Biochemist: The target is a bacterial ABM domain-containing protein: MAATTDAGVKDSEPGMLHHTFDQDPDDPHAFVWSEVYANDAAFLAHLANPIVGDYLAKHAELGDGFSVEVYGTIGAECRSAMAATGLPLKIFETRCGYSRF

The starting design is a 93-residue minibinder: MSEWERRLAYRQRQLRQAALEAADAGGTVDLEKVIIVFAPIKPKSKNLPAMLRFAIEVMRAELERVRPSLPEIRAFYREQIEALERELARREQ

Structure prediction before any mutation:
Amino acid sequence: MAATTDAGVKDSEPGMLHHTFDQDPDDPHAFVWSEVYANDAAFLAHLANPIVGDYLAKHAELGDGFSVEVYGTIGAECRSAMAATGLPLKIFETRCGYSRF
Amino acid sequence: MSEWERRLAYRQRQLRQAALEAADAGGTVDLEKVIIVFAPIKPKSKNLPAMLRFAIEVMRAELERVRPSLPEIRAFYREQIEALERELARREQ
């Protein structure tokens, strides 16, 4: 796997604030990609990056399903881009809460 | 606790790290605008080593992008990479 694939994503996406691969503590064969974007435009930039196609192809090759959960509010362009991938999508709108930094 | 509540609590570290990276760059994370994404994947057992190799390469690239002024975040990525490498070694034994 070429190391330049992810490096290219990070350089072209200053609004992608975090990108990790986390193992399920209850199932050592299950994982989740965890991502944080500054705003809707940053998420759209990620979805428009051609390198995401490479990621999706890799996951289709190696996985047994791949789904997306979004927390926050995304606009029509992001929704269209997600629909074009054909991946299952669930959007959770924030109603209340806080975060400690 | 539901599964989605567990994922959000699990992501508390990620939001804290994002806030530190933004502050180091002179900015902030706006919680009204931030987008959090989880993309679960369960590789087929025969493909787990290949997925681990892919993830390790991704995490190494992420580590190289973390600024030297953020040593706690760099340490986090090193620990994750080492855990993935240990898991990969177990499977190739």
């Amino acid at each position: 796997m070429a190391a330049t694939t992810d490096a290219g994503v990070k350089d072209s996406e200053p609004g992608m604030l975090h990108h990790t691969f986390d193992q399920d503590p209850d199932d050592p064969h299950a994982f989740v990609w965890s991502e944080v974007y500054a705003n809707d435009a940053a998420f759209l930039a990620h979805l428009a990056n051609p390198i995401v196609g490479d990621y999706l192809a890799k996951h289709a090759e190696l996985g047994d399903g791949f789904s997306v959960e979004v927390y926050g509010t995304i606009g029509a362009e992001c929704r269209s881009a997600m629909a074009a991938t054909g991946l299952p999508l669930k959007i959770f709108e924030t109603r209340c809460g806080y975060s400690r930094f | 606790m539901s599964e989605w509540e567990r994922r959000l609590a699990y992501r508390q570290r990620q939001l804290r790290q994002a806030a530190l990276e933004a502050a180091d760059a002179g900015g902030t994370v706006d919680l009204e605008k931030v987008i959090i994404v989880f993309a679960p994947i369960k590789p087929k057992s025969k493909n787990l080593p290949a997925m681990l190799r892919f993830a390790i390469e991704v995490m190494r690239a992420e580590l190289e992008r973390v600024r030297p002024s953020l040593p706690e975040i760099r340490a986090f990525y090193r620990e994750q990479i080492e855990a993935l490498e240990r898991e990969l070694a177990r499977r190739e034994q």

How does it sit?

Structural biologist: Its strand runs between two target strands, hydrogen-bonding to both backbones. Its second helix covers target Phe21, Trp33 and Leu62, while the first lies along target Leu17 and His18. These structures and binding effects are model predictions, and experiments might disagree.

Biochemist: Is the first candidate, with binder substitutions E21R, L31P and P43V, predicted to bind less well than the start?

Structural biologist: No, better, so it becomes the current lead. Binder Arg21 rests more fully against target Leu17, while Pro31 gives up a contact with target Ser99. In the loop after the binder's strand, Val43 still meets target Phe31 and adds a backbone hydrogen bond to target His29, plausibly because valine has the amide hydrogen proline lacks. No single substitution can take the credit.

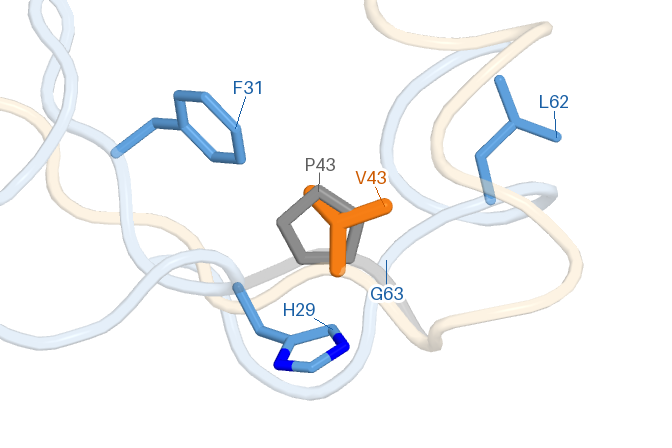
P43V near target His29 and Phe31, with the old side chain gray, the new one orange and target residues blue. Only one of the repeated predictions is pictured each time, with dashes for its possible hydrogen bonds; the discussion ignores those that don't recur across predictions.

Biochemist: What is your estimate for R65G, in the second helix?

Structural biologist: It weakens predicted binding. Binder Arg65 forms a salt bridge with target Asp11 and hydrogen-bonds to the backbone of target Glu13 and Met16. Glycine keeps none of this, so the long, charged side chain probably secures that target loop.

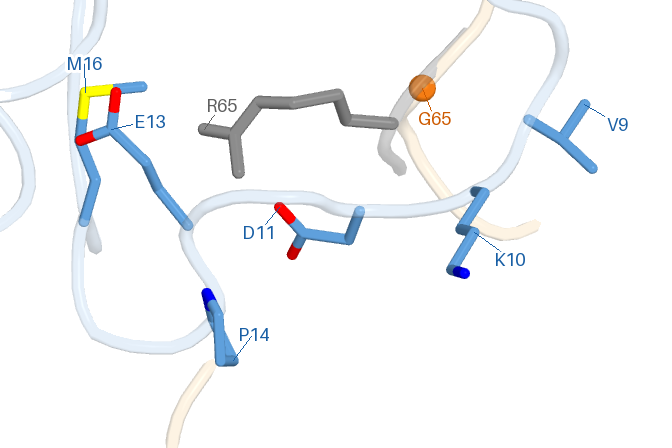
R65G beside target Asp11, Glu13 and Met16.

Biochemist: Can R21E, A39V and M51L together be regarded as beneficial?

Structural biologist: No, they are predicted to be detrimental. Binder Glu21 only grazes target Leu17, and Leu51, in the second helix, loses methionine's contact with target His59. On the strand, Val39 gains nonpolar contacts with target Trp33 and Val68, but their separate effects are unknown.

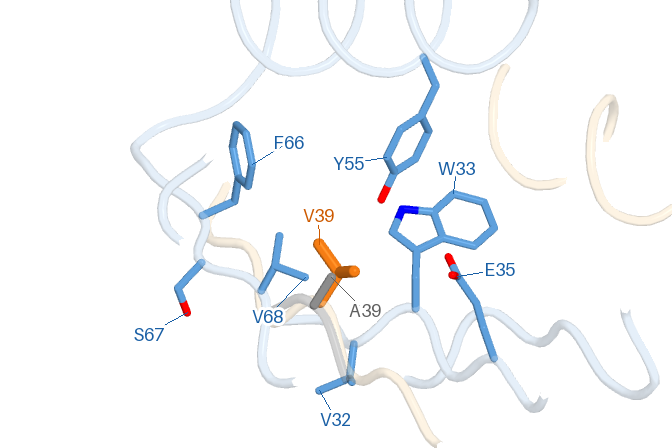
A39V among target Trp33, Phe66 and Val68.

Biochemist: Is the effect of L15M, A18K and F38L on affinity positive, negative or null?

Structural biologist: Negative, in the model. In the binder's first helix, Met15 loses target Phe101, and Lys18 gives up alanine's fit against target Leu17 and Val36. On the strand, Leu38 loses phenylalanine's side-chain contact with target Glu69. Poorer packing may be responsible, though salt bridges elsewhere also disappear.

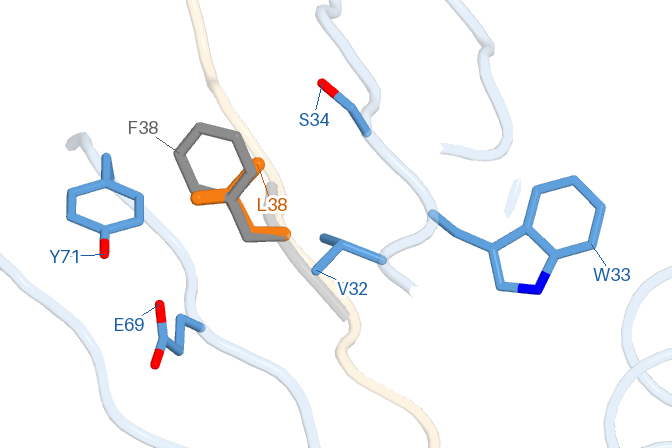
F38L near target Val32, Ser34, Glu69 and Tyr71.

Biochemist: Does the candidate with A39H, K42A and F54R bind less well than the current lead?

Structural biologist: Yes, less well, by prediction. Binder His39 adds a hydrogen bond to target Glu35, but Ala42 loses the salt bridge to target Asp27. Arg54, in the second helix, abandons phenylalanine's contacts with target Trp33, Tyr55, Lys58 and His59. A positive charge likely suits that largely aromatic patch poorly, though it isn't tested alone.

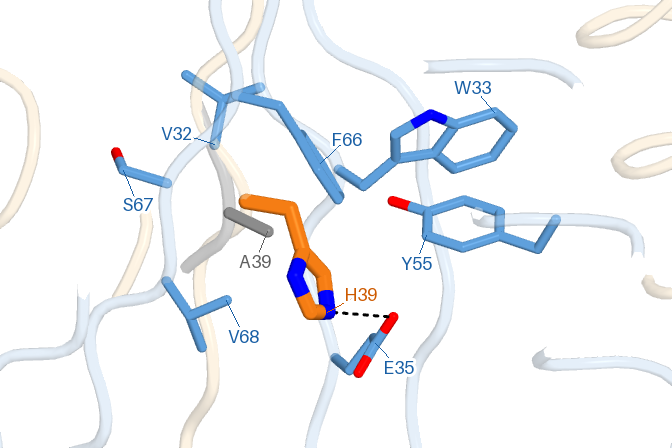
A39H near target Trp33, Glu35 and Phe66.

Biochemist: Would you estimate that A39M, I41T and F54W strengthen, weaken or preserve binding?

Structural biologist: They preserve it, by this estimate, and the current lead stays. Binder Met39 reaches target Trp33 and Val68, Thr41 hydrogen-bonds to the backbone of target Gly65, and Trp54 adds target Phe21 to its neighbors. Binder Arg65 loses several contacts, so gains and losses may cancel.

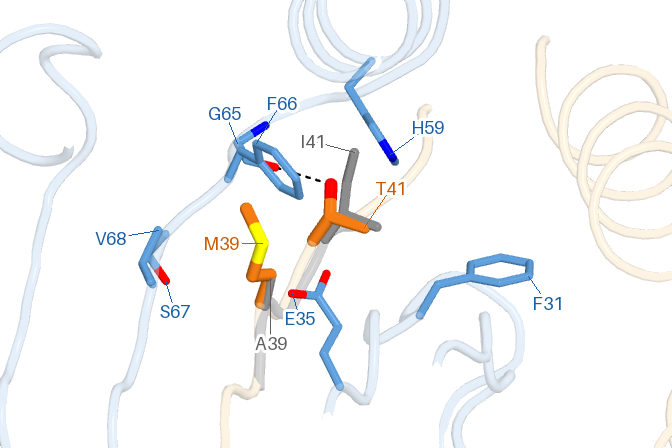
I41T and A39M near target Phe31, Gly65, Phe66 and Val68.

Biochemist: Is I41V, on the strand, beneficial?

Structural biologist: No, it is computed to be inconsequential. The shorter valine loses target Gly63 but still meets target Phe21, Phe31, His59 and Phe66, so isoleucine's extra carbon seems dispensable.

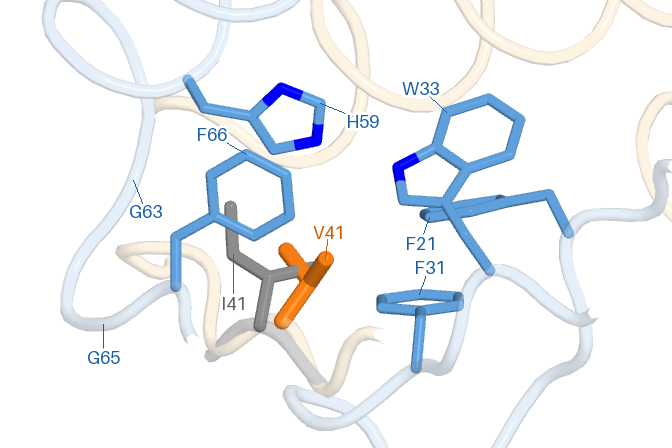
I41V among target Phe21, Phe31, His59 and Phe66.

Biochemist: What effect does P40E, one position earlier, have on affinity?

Structural biologist: Essentially null, as modelled. The backbone hydrogen bond to target Ser67 survives. Glutamate adds contact with target Val32 but brings its negative charge near target Glu69, perhaps offsetting the gain.

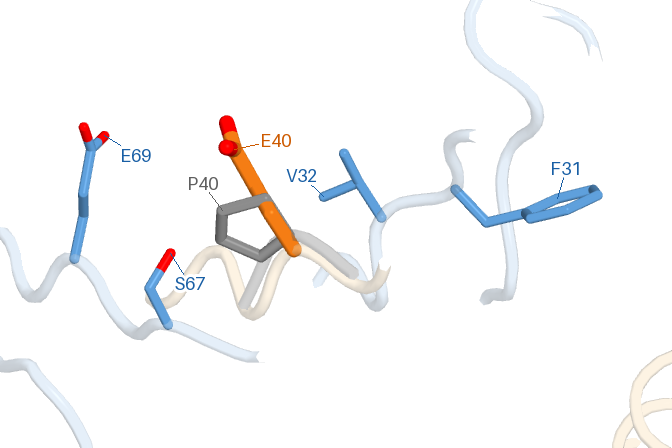
P40E near target Val32, Ser67 and Glu69.

Biochemist: Does Y77T, in the third helix, make the design bind less well?

Structural biologist: No, it is expected to bind about as well. Binder Tyr77 touches target Thr20 and hydrogen-bonds to the backbone of target His19. Threonine does neither, suggesting those contacts contribute little.

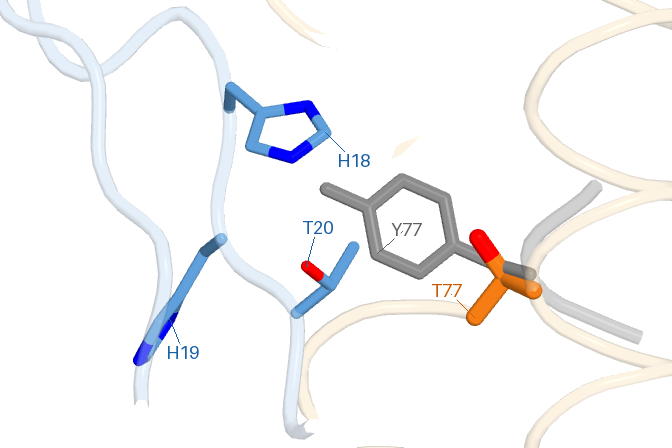
Y77T beside target His19 and Thr20.

Biochemist: And your estimate for I41T alone?

Structural biologist: It strengthens predicted binding, and this candidate becomes the current lead. Threonine keeps isoleucine's aromatic neighbors and adds a hydrogen bond to the backbone of target Gly65. Its hydroxyl may suit a nonpolar pocket with a polar rim, but other contacts shift too, so the cause is uncertain. Its earlier companions, A39M and F54W, apparently mask the benefit.

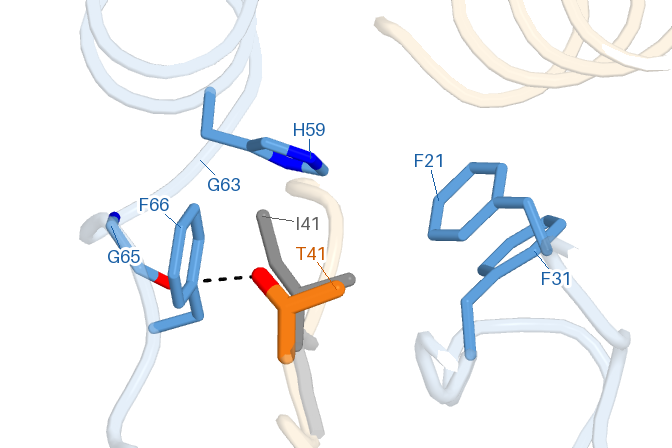
I41T among target Phe21, Phe31, His59, Gly65 and Phe66.

Biochemist: Can Q14N, in the first helix, be regarded as beneficial?

Structural biologist: Yes, the prediction is favorable, and the current lead now carries it. Binder Gln14 hydrogen-bonds to target Ser34 and the backbone of target Glu35. The shorter asparagine gives those up and bonds to target His18 instead. Its amide may be better placed, though the contacts alone don't explain the gain.

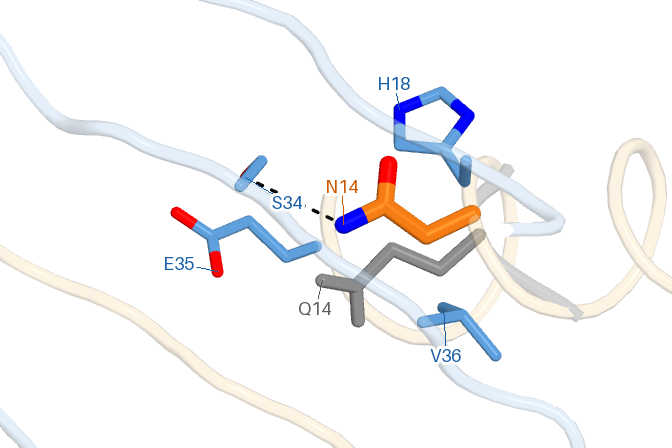
Q14N near target His18, Ser34, Glu35 and Val36.

Biochemist: Is the effect of P31T, in the loop before the strand, positive, negative or null?

Structural biologist: Null, by prediction. Binder Pro31 has no lasting target contact here, and threonine only brushes target Cys96, so the position seems peripheral.

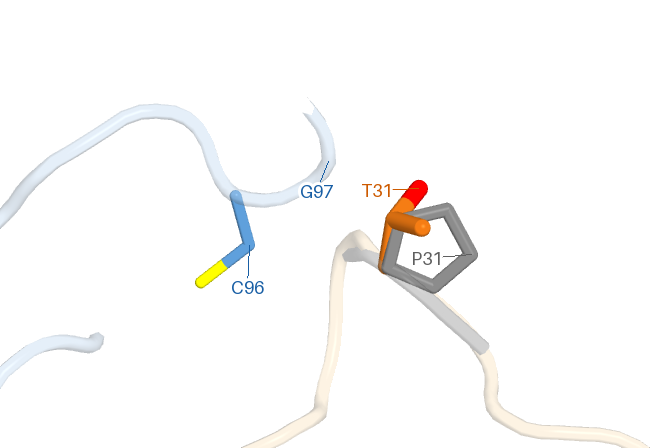
P31T near target Cys96 and Gly97.

Biochemist: Does the T41Q candidate bind less well?

Structural biologist: No, about as well, in the model. Glutamine loses side-chain contact with target Phe21 and Phe31 and the bond to target Gly65, but hydrogen-bonds to target His59. One polar partner may stand in for another.

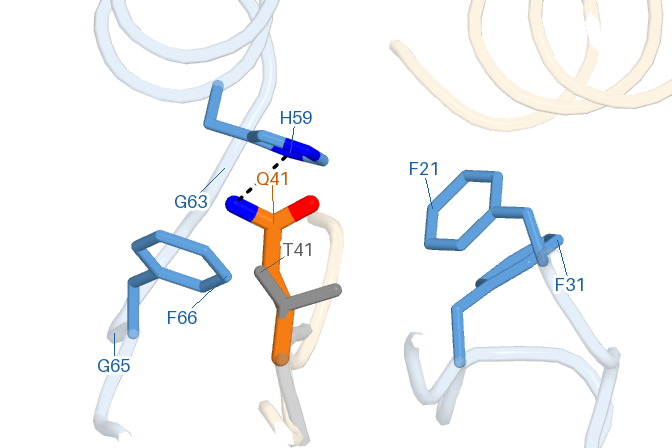
T41Q near target Phe31, His59, Gly65 and Phe66.

Biochemist: How would you estimate A55V, in the second helix?

Structural biologist: It weakens predicted binding greatly. Binder Ala55 sits against target Phe21, and valine also touches target Trp33, yet binder residues 39, 41 and 43 each lose a contact. I infer that the branched side chain crowds a tight spot and disturbs the strand's seating.

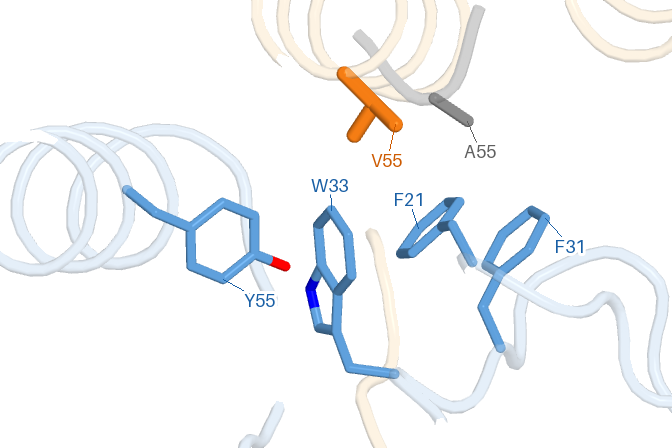
A55V among target Phe21, Phe31, Trp33 and Tyr55.

Biochemist: Does Q17T, in the first helix, help engage the target?

Structural biologist: No, the predicted effect is negligible. Both glutamine and threonine hydrogen-bond to target His18, so either polar side chain seems adequate.

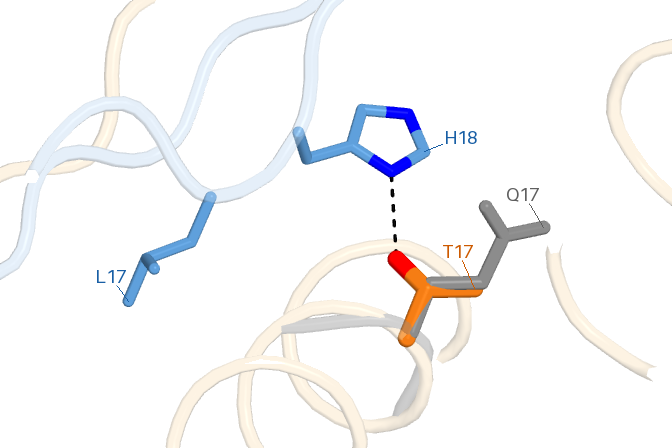
Q17T beside target Leu17 and His18.

Biochemist: What is the effect of T41V on affinity?

Structural biologist: About null, as computed. Valine has threonine's shape and keeps its aromatic neighbors, but cannot make the side-chain bond to target Gly65. That bond therefore seems inessential, and is an incomplete explanation for threonine's advantage over isoleucine.

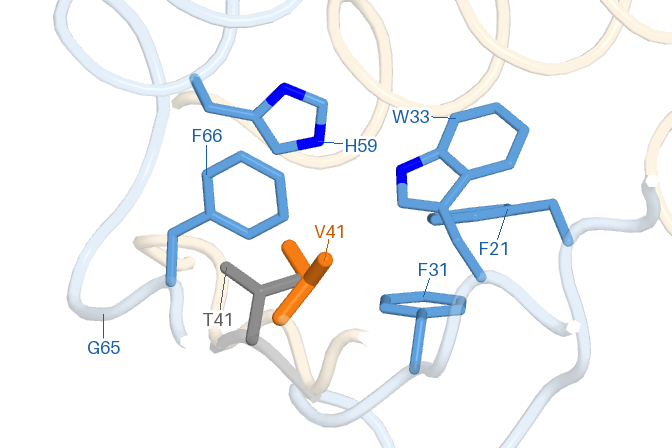
T41V among target Phe21, Phe31, Gly65 and Phe66.

Biochemist: Does E87F, in the third helix, leave the design binding less well?

Structural biologist: Yes, far less well, by prediction. Binder Glu87 lies at the edge, just reaching target Gln23 and Pro28. Phenylalanine settles against target Gln23, while binder Ala39 loses target Trp33 and Val68. A bulky ring at this polar rim may shift the binder, but the contacts hardly explain so large a drop.

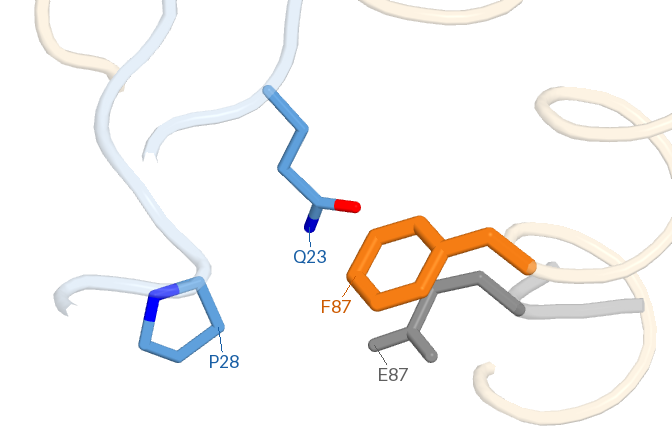
E87F near target Gln23 and Pro28.

Biochemist: Would you estimate that V37T, R65Y and Y77L strengthen, weaken or preserve binding?

Structural biologist: They weaken it, by this estimate. On the binder's strand, Thr37 adds a hydrogen bond to target Glu35, while Leu77 loses tyrosine's contacts. Binder Tyr65 touches target Lys10 but forfeits arginine's salt bridge and hydrogen bonds. Given R65G and Y77T, losing the arginine is the likeliest cause, though it isn't isolated here.

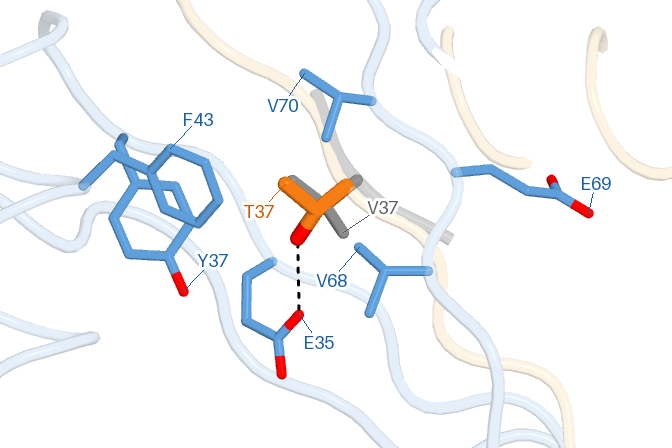
V37T near target Glu35, Tyr37, Phe43 and Val70.

Biochemist: Which design comes out best overall?

Structural biologist: The one carrying Q14N, E21R, L31P, I41T and P43V. It is predicted to bind far better than the start, with a confidently modelled interface.

Its sequence is: MSEWERRLAYRQRNLRQAALRAADAGGTVDPEKVIIVFAPTKVKSKNLPAMLRFAIEVMRAELERVRPSLPEIRAFYREQIEALERELARREQ

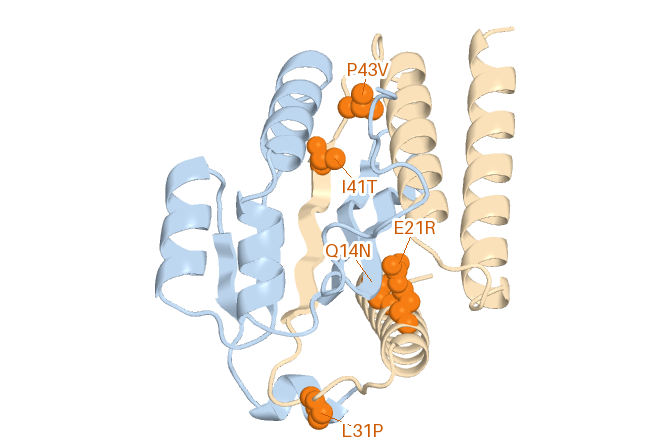
The final complex, with the target pale blue, the binder pale orange and side chains that differ from the start as orange spheres.

Biochemist: So what does this target want from a binder?

Structural biologist: The predictions favor a strand paired with the target's backbone through binder residues 35 to 43, with nonpolar side chains at 35, 37 and 38. Position 41, amid the target's aromatic rings, does well with threonine, though valine and glutamine give comparable results.

In the binder's second helix, they favor a small alanine at 55 and arginine at 65, facing target Asp11. Methionine at 51 and an aromatic ring at 54 look suitable, although that evidence comes from combined substitutions, as does the case for Arg21 and Val43. In the first helix, asparagine at 14 suits target His18. Binder positions 17, 31, 40 and 77 tolerate the single substitutions tried.

The predictions argue against removing binder Arg65 and, most strongly, against valine at 55 or phenylalanine at 87, even though both add contact with the target.